# Reshaping a nanobody against a thioredoxin family protein

The target is a thioredoxin family protein from Pseudomonadota.

Target sequence: MNALVDLADPAAVTDALSCEWLVACLCAEWCGTCRDYHDSFASMQAQFPQAAFLWVDIETHADWADDMDIENFPTIMIQQDDAVRFLGTMLPYPGHLQRTLETLLNASGDARRPGESVPLDLRELLRMQAG

Starting nanobody, numbered sequentially along the chain: QVQLVESGGGLVQPGGSLRLSCAASGFLFRYQFMSWVRQAPGEGFEWVSSILGDVATYDGDSAKGRFTTSRDDAKNTLYLQMSNLQPEDTGVYYCATDAPFGDVDEAGSWGQGTQVTVSS

A model of the two together, with the target as the first chain:
């Protein structure tokens, strides 16, 4: 992947679903921190072409946010296949996302446990978006 | 409101051990990066270790081989098991969130700290 996934483009969504790693930033346009972070997040895609990066405007995709207890922005979610590996607010410093992704991509374990309920499934949301 | 409360510090002799705890609330603990940071008297902050998930642990140079970081997601608690403590390990130990390995100036939230004193 070379650029942020265009969620309005079914072909881009289909390509994103083929990636093992999904990286979402949940944000709102009224959030100044989000606007300042957007270009840093978008530029990270080129460093991790094995992943699909999603910029999710919670006003456009309010149903994505309703299934989560998200009260602060920017919120980052990183999913490997069906396992949530990171979910939380991330300060918009350069390198926080980069070091987090390097950590997860180099880890050998599967963080998901049998019977564990996940707070959100980005793959399911993408499949519903592709319709 | 992120809240982080450290405990378990105290006075120990050189070569001794301590287990520090950090009780966390106000965020999705299970899925967040957690770190230990320390400050020796009159010095700056030093990153000690970080953990993300149950398998990703990073130790700073001063902690290698002596300290083990772990978490109990059911209790929302971060732990630091310290062994073979030396006087240079004396300081205030803080837990922090959103402070991935070595970026102590960019940490999100911090506890008030717990004092560790290693003295003969």
């Amino acid at each position: 992947m070379n650029a942020l996934v265009d969620l309005a483009d079914p072909a881009a969504v289909t390509d994103a679903l083929s990636c093992e790693w999904l990286v979402a930033c949940l944000c709102a346009e009224w959030c100044g921190t989000c606007r300042d972070y957007h270009d840093s997040f978008a530029s990270m895609q080129a460093q991790f072409p094995q992943a699909a990066f999603l910029w999710v405007d919670i006003e456009t995709h309010a149903d994505w946010a309703d299934d989560m207890d998200i009260e602060n922005f920017p919120t980052i979610m990183i999913q490997q296949d069906d396992a949530v590996r990171f979910l939380g607010t991330m300060l918009p410093y350069p390198g926080h996302l980069q070091r987090t992704l390097e950590t997860l991509l180099n880890a050998s374990g599967d963080a998901r446990r049998p019977g564990e309920s996940v707070p959100l499934d980005l793959r399911e949301l993408l499949r519903m978006q592709a319709g | 409101q992120v809240q982080l409360v450290e405990s378990g510090g105290g006075l120990v002799q050189p070569g001794g051990s301590l287990r520090l705890s950090c009780a966390a609330s106000g965020f999705l603990f299970r899925y967040q990066f957690m770190s230990w940071v320390r400050q020796a008297p009159g010095e700056g902050f030093e990153w000690v270790s970080s953990i993300l998930g149950d398998v990703a642990t990073y130790d700073g140079d001063s902690a290698k081989g002596r300290f083990t970081t772990s978490r109990d997601d059911a209790k929302n608690t971060l732990y630091l098991q310290m062994s073979n403590l030396q006087p240079e390990d004396t300081g205030v130990y803080y837990c922090a969130t959103d402070a991935p390995f070595g970026d102590v100036d960019e940490a999100g939230s911090w506890g008030q700290g717990t004092q560790v004193t290693v003295s003969s």

All structures and outcomes here are computed rather than measured, so real binding may differ.

## Step 1: Tyr31→Gly and Ala107→Val

The binder's Tyr31, in CDR1, rests against the target's Val84, Phe86, Leu87 and Pro119, hydrogen-bonds to Glu116 and pairs its backbone with Leu87. Ala107, in CDR3, grazes the target's Leu91. Do these replacements reduce predicted affinity?

Result: Yes, sharply, and no reliable pose emerges. Losing the aromatic ring is the likelier cause, though the two changes are not separated.

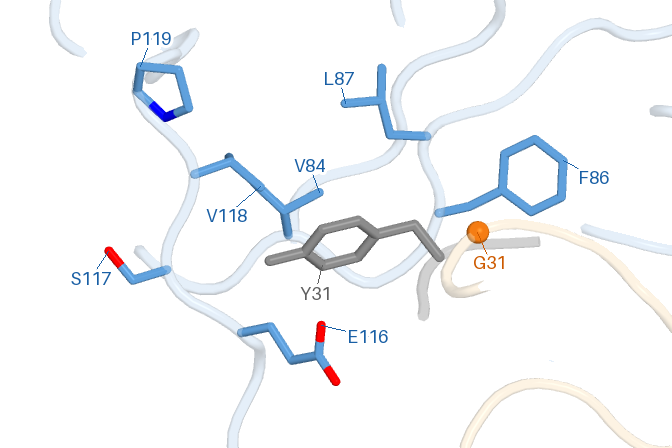
Tyr31→Gly near the target's Val84, Phe86, Leu87 and Glu116, with the old side chain gray, the new residue orange and the target blue. The close-ups each come from a single predicted structure, whose polar contacts are dashed; the text counts only contacts that most of the models share.

## Step 2: Asp54→Val

The binder's Asp54, in CDR2, only brushes the target's Arg113. Does valine improve predicted binding?

Result: No, it makes it far worse, and the pose becomes uncertain. So light a contact hardly explains this. Aspartate may attract the arginine from a distance or help shape its own loop.

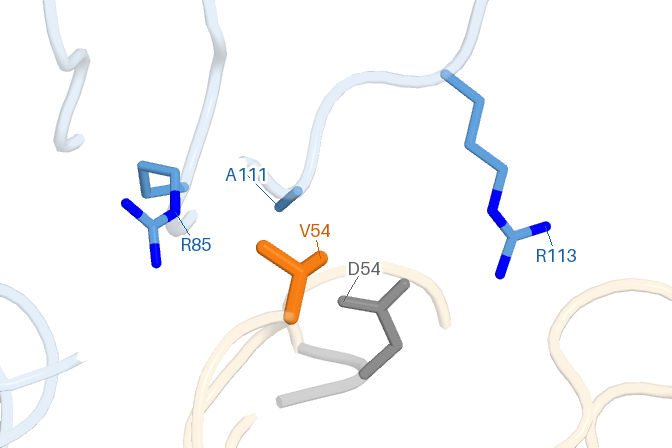
Asp54→Val laid onto the earlier pose, near the target's Arg85, Ala111 and Arg113.

## Step 3: Tyr31→Ile

This time the binder's Tyr31, with its hydrophobic neighbors and its bond to the target's Glu116, changes alone. Would you expect a stronger or weaker binder?

Result: Much weaker in the prediction, with no dependable pose. Hydrophobicity alone seems insufficient, as branched isoleucine offers neither a flat ring nor a hydroxyl.

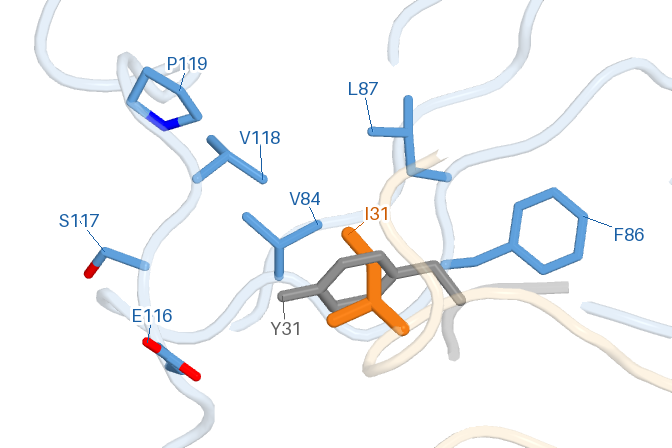
Tyr31→Ile beside the target's Val84, Phe86, Leu87, Glu116 and Pro119.

## Step 4: Glu106→Pro

The binder's Glu106, in CDR3, lies against the target's Tyr93 and hydrogen-bonds to His96. Is predicted binding lost with proline?

Result: Yes, it declines, and the binder's placement is unclear. Proline cannot supply that side-chain hydrogen bond and may also strain the loop.

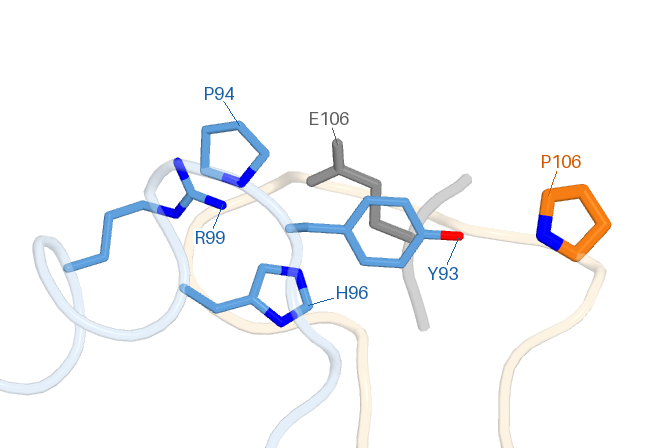
Glu106→Pro overlaid on the earlier pose, by the target's Tyr93, His96 and Arg99.

## Step 5: Leu52→Tyr

The binder's Leu52, in CDR2, nestles against the target's Phe86 on a strand and Leu104 on a helix. Does tyrosine raise, lower or preserve predicted binding?

Result: It lowers it greatly, leaving no trustworthy pose. A long ring with a polar tip probably fits this hydrophobic spot poorly.

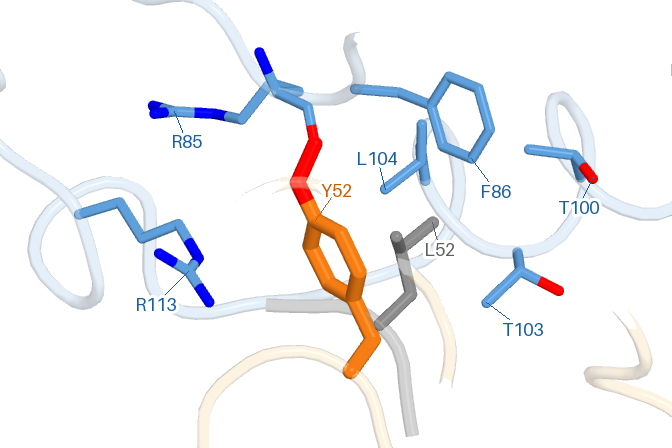
Leu52→Tyr among the target's Phe86, Thr100, Thr103 and Leu104.

## Step 6: Tyr31→His

Histidine now replaces the binder's tyrosine beside the target's Phe86, Leu87 and Glu116. Where does the prediction put it: stronger binder, weaker binder or no change?

Result: A far weaker binder, without a settled pose. Histidine is aromatic, but shorter and more polar. Taken with glycine and isoleucine, this suggests the site needs tyrosine's particular combination of ring, reach and hydroxyl.

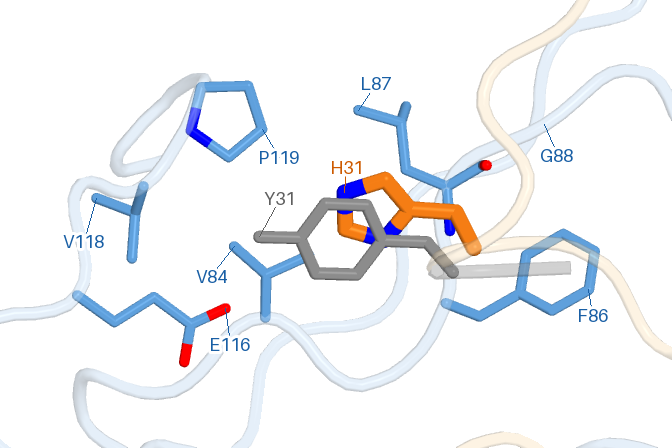
Tyr31→His placed on the earlier pose, near the target's Val84, Phe86, Leu87 and Glu116.

## Step 7: Leu28→Ala and Tyr58→Trp

The binder's Leu28, in CDR1, touches the target's Leu87, while Tyr58, in CDR2, leans on the target's Thr103. Does this pair reduce predicted affinity?

Result: Yes, severely, and no convincing pose remains. Alanine may be too short to cover Leu87, tryptophan may crowd the helix, or both.

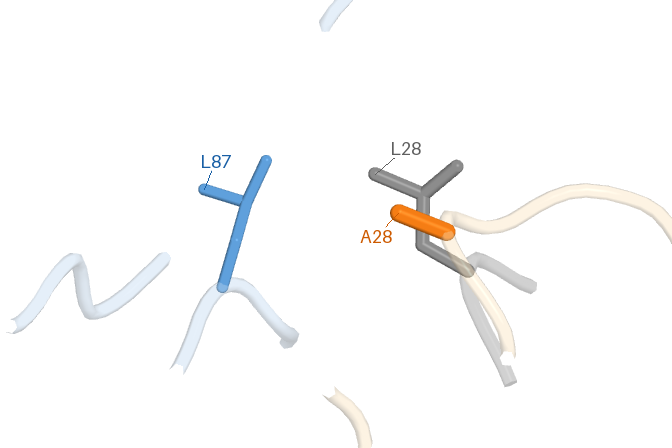
Leu28→Ala next to the target's Leu87.

## Step 8: Arg30→Asn and Asp103→His

The binder's Arg30, in CDR1, forms a salt bridge with the target's Glu116, despite sitting near the like-charged Arg113. The binder's Asp103, in CDR3, makes a salt bridge to the target's Arg99. Do these replacements improve predicted binding?

Result: No, they make it worse, and the pose is in doubt. Giving up the charge pairs plausibly costs more than any repulsion relieved, though neither replacement can be blamed individually.

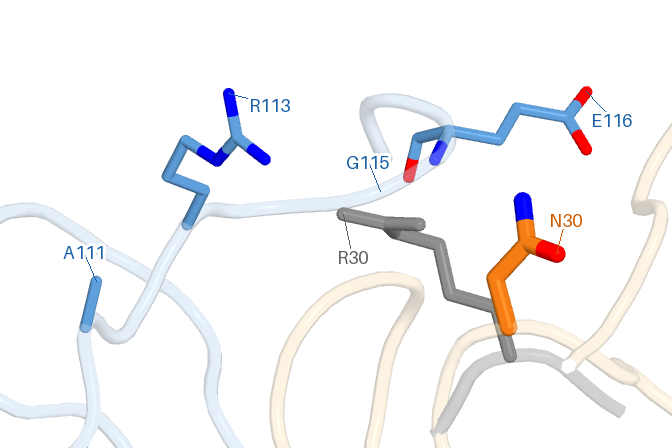
Arg30→Asn near the target's Arg113 and Glu116.

## Step 9: Leu28→Tyr

Here a larger side chain replaces the binder's Leu28 against the target's Leu87. Would you expect a stronger or weaker binder?

Result: Stronger, by prediction, and this variant becomes the current lead. Tyr28 keeps the contact with Leu87, while the binder's Tyr31 loses touch with Pro119. The ring may cover more surface, but these contacts do not clearly explain the gain.

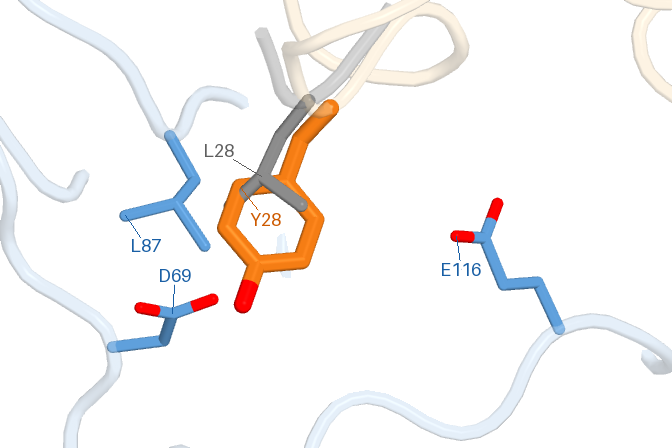
Leu28→Tyr with the target's Asp69, Leu87 and Glu116.

## Step 10: Gln32→Asn, Phe33→Trp and Asp98→Gly

In the current lead's CDR1, Gln32 touches the target's Phe86 and hydrogen-bonds to the Thr89 backbone, while Phe33 rests on the target's Thr100. Asp98, in CDR3, contacts the target's Leu91. Is predicted binding lost with these replacements?

Result: No, it is gained, and all three carry forward. Trp33 meets the target's Phe86 and Thr103 and hydrogen-bonds to Thr100. Asn32 keeps Phe86 but not the Thr89 bond, Gly98 has no lasting contact, and CDR3 loosens against the target's His96 and Arg99. Tryptophan's broad ring and NH are an appealing explanation, but this step cannot assign the credit.

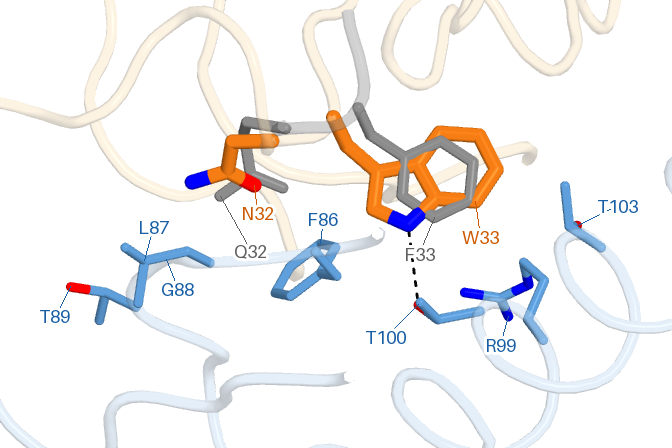
Phe33→Trp and Gln32→Asn facing the target's Phe86, Thr89, Thr100 and Thr103.

## Step 11: Trp33→Phe

The binder's Trp33 spans the target's Phe86 and Thr103 and bonds to Thr100. Does restoring phenylalanine alone raise, lower or preserve predicted binding?

Result: It lowers it substantially. Phe33 touches Phe86 and Thr100 but lacks the hydrogen bond and misses Thr103. Other contacts slip too, including a salt bridge from the binder's Asp54 to the target's Arg113. This isolates tryptophan's value in the current lead, probably a matter of both size and hydrogen bonding.

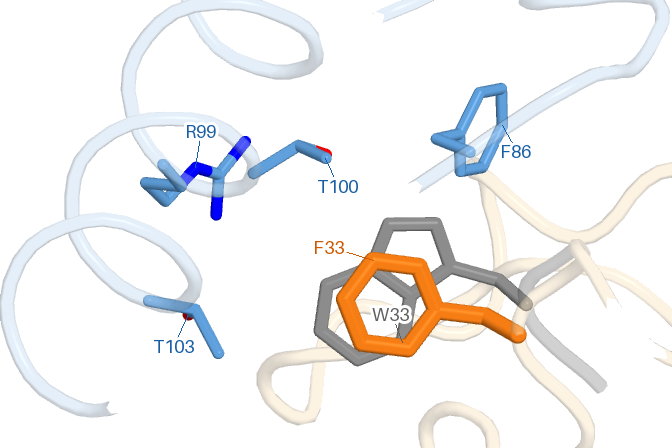
Trp33→Phe beside the target's Phe86, Thr100 and Thr103.

## Step 12: Tyr28→Leu and Ala56→Pro

In the current lead, Tyr28 contacts the target's Leu87 and Pro119 and hydrogen-bonds to the Asp69 backbone. Ala56, in CDR2, skims the target's Thr103. Is the predicted verdict stronger binder, weaker binder or no change?

Result: Stronger binder, so both replacements join the current lead. Leu28 keeps only Leu87, and Pro56 makes no persistent contact. The binder's Asn32 gains the Thr89 backbone bond and Trp33 settles against the target's Thr100. Meanwhile, the binder's Leu52 and Tyr58 lose contacts with the target's Thr103, and Asp54 trades its salt bridge for a position near the like-charged Asp110.

Proline may stiffen CDR2 helpfully, or leucine may suit the altered CDR1. The paired change leaves this open.

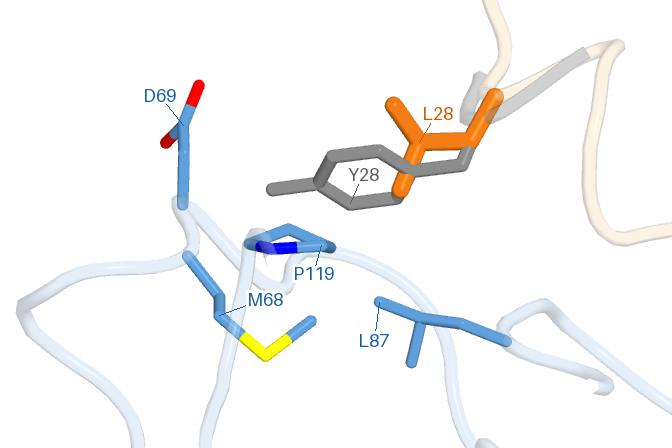
Tyr28→Leu near the target's Asp69, Leu87 and Pro119.

## Step 13: Trp33→Gln

The binder's Trp33 now lies on the target's Thr100 and Thr103, still hydrogen-bonded to Thr100. Does glutamine reduce predicted affinity?

Result: Yes, by a wide margin. Gln33 merely grazes the target's Phe86, and the neighboring Asn32 loses its hold on Phe86 and Thr89. Phenylalanine offers a ring and glutamine a hydrogen-bond donor, but this site appears to want both in one large side chain.

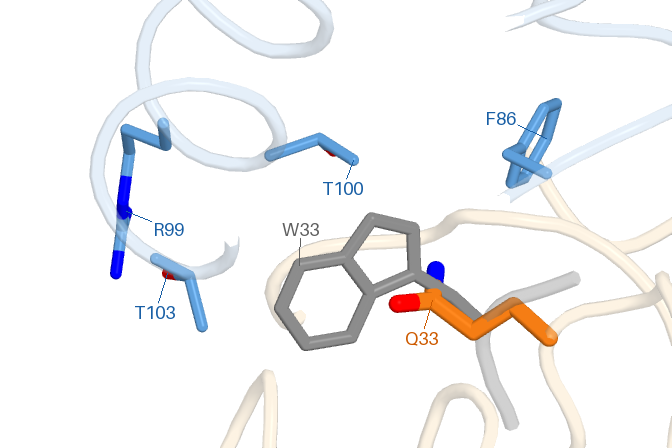
Trp33→Gln with the target's Phe86, Thr100 and Thr103.

## Step 14: Leu52→Ala and Ala107→Val

The binder's Leu52 still sits against the target's Phe86 and Leu104, and its Ala107 lightly touches Leu91. Does this pair improve predicted binding?

Result: No, it makes it much worse, with no credible pose. Alanine probably leaves a gap where tyrosine was too bulky. However, Ala107→Val is never tested alone and may contribute, here as in step 1.

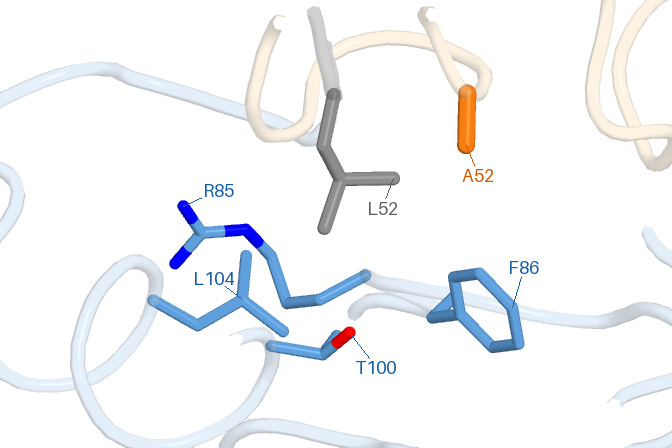
Leu52→Ala near the target's Phe86, Thr100 and Leu104.

## Step 15: Asn32→Gln, Trp33→Phe and Pro56→Ala

These replacements restore starting residues. The binder's Asn32 engages the target's Phe86 and Thr89, Trp33 holds Thr100 and Thr103, and Pro56 has no regular partner. Would you expect a stronger or weaker binder?

Result: Far weaker, as modelled. Gln32 only brushes the target's Phe86 and Leu87, Phe33 touches Phe86 and Thr100 without a hydrogen bond, and Ala56 skims Thr103. Given step 11, losing tryptophan could account for much of the drop.

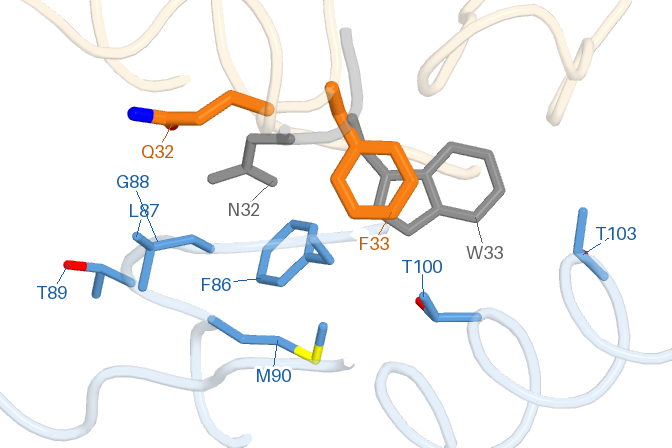
Trp33→Phe and Asn32→Gln by the target's Phe86, Thr89, Thr100 and Thr103.

## Step 16: Asn32→Gln, Trp33→Phe and Pro100→His

The binder's Asn32 and Trp33, bonded to the target's Thr89 and Thr100, change again. Joining them is the binder's Pro100, in CDR3, which grazes the target's His96 and Arg99. Is predicted binding lost?

Result: Yes, it falls steeply, and the binder shifts position. Gln32 only skims the target's strand, Phe33 again lacks the hydrogen bond, and His100 finds no steady partner. New contacts, including a salt bridge from the binder's Asp103 to the target's Arg99, do not compensate. The CDR1 changes shared with step 15 are the likely cause.

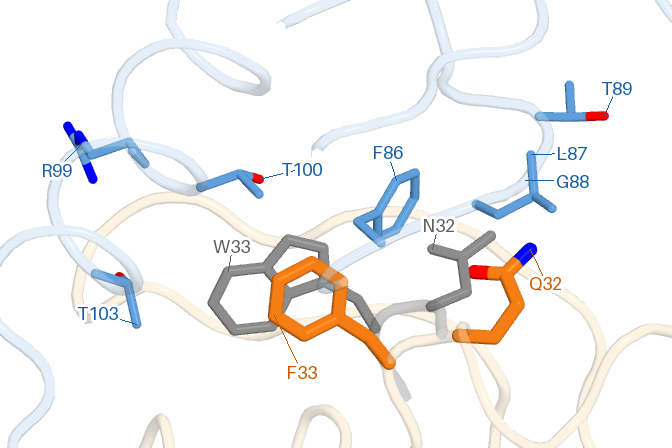
Trp33→Phe and Asn32→Gln near the target's Phe86, Thr89, Arg99 and Thr100.

## Step 17: Phe101→Glu

The binder's Phe101, in CDR3, lies against the target's Arg99. Does glutamate raise, lower or preserve predicted binding?

Result: It roughly preserves it, and the current lead stays. Glu101 makes a hydrogen bond involving the backbone with Arg99, but no salt bridge. The binder's Pro100 packs closer to the target's His96 and Arg99, while its Asn32 and Ala99 lose hydrogen bonds. Gains and losses seem to cancel.

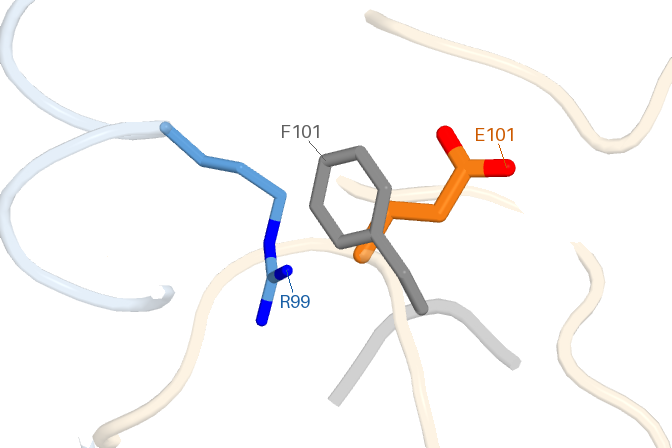
Phe101→Glu beside the target's Arg99.

## The final design

The best design overall comes from step 12. It differs from the start by Gln32→Asn, Phe33→Trp, Ala56→Pro and Asp98→Gly, and is predicted to bind far better, with a confidently modelled interface.

Final sequence: QVQLVESGGGLVQPGGSLRLSCAASGFLFRYNWMSWVRQAPGEGFEWVSSILGDVPTYDGDSAKGRFTTSRDDAKNTLYLQMSNLQPEDTGVYYCATGAPFGDVDEAGSWGQGTQVTVSS

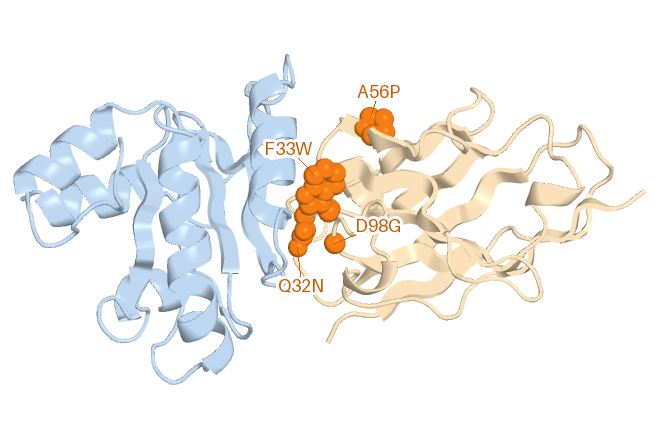
The whole final complex, with the target pale blue, the binder pale orange and side chains that differ from the start as orange spheres.

## What this target wants from a binder

The predictions favor a binder that covers the target's strand around Phe86 and Leu87 and the helix bearing Thr100, Thr103 and Leu104. The clearest preferences on the binder are Tyr31, which packs on the strand and bonds to Glu116, and Trp33, which packs on the helix and bonds to Thr100. A medium-sized hydrophobe such as Leu52 suits the spot by Phe86 and Leu104.

The binder's position 28 accommodates leucine or tyrosine against the target's Leu87, and position 101 tolerates phenylalanine or glutamate. Asn32, Pro56 and Gly98 belong to favorable combinations, though none is tested alone.

Around this core, the predictions favor keeping the binder's Asp54 and Glu106, and probably Arg30 opposite the target's Glu116. They argue against smaller side chains at 31 or 33, tyrosine at 52, valine at 54 and proline at 106.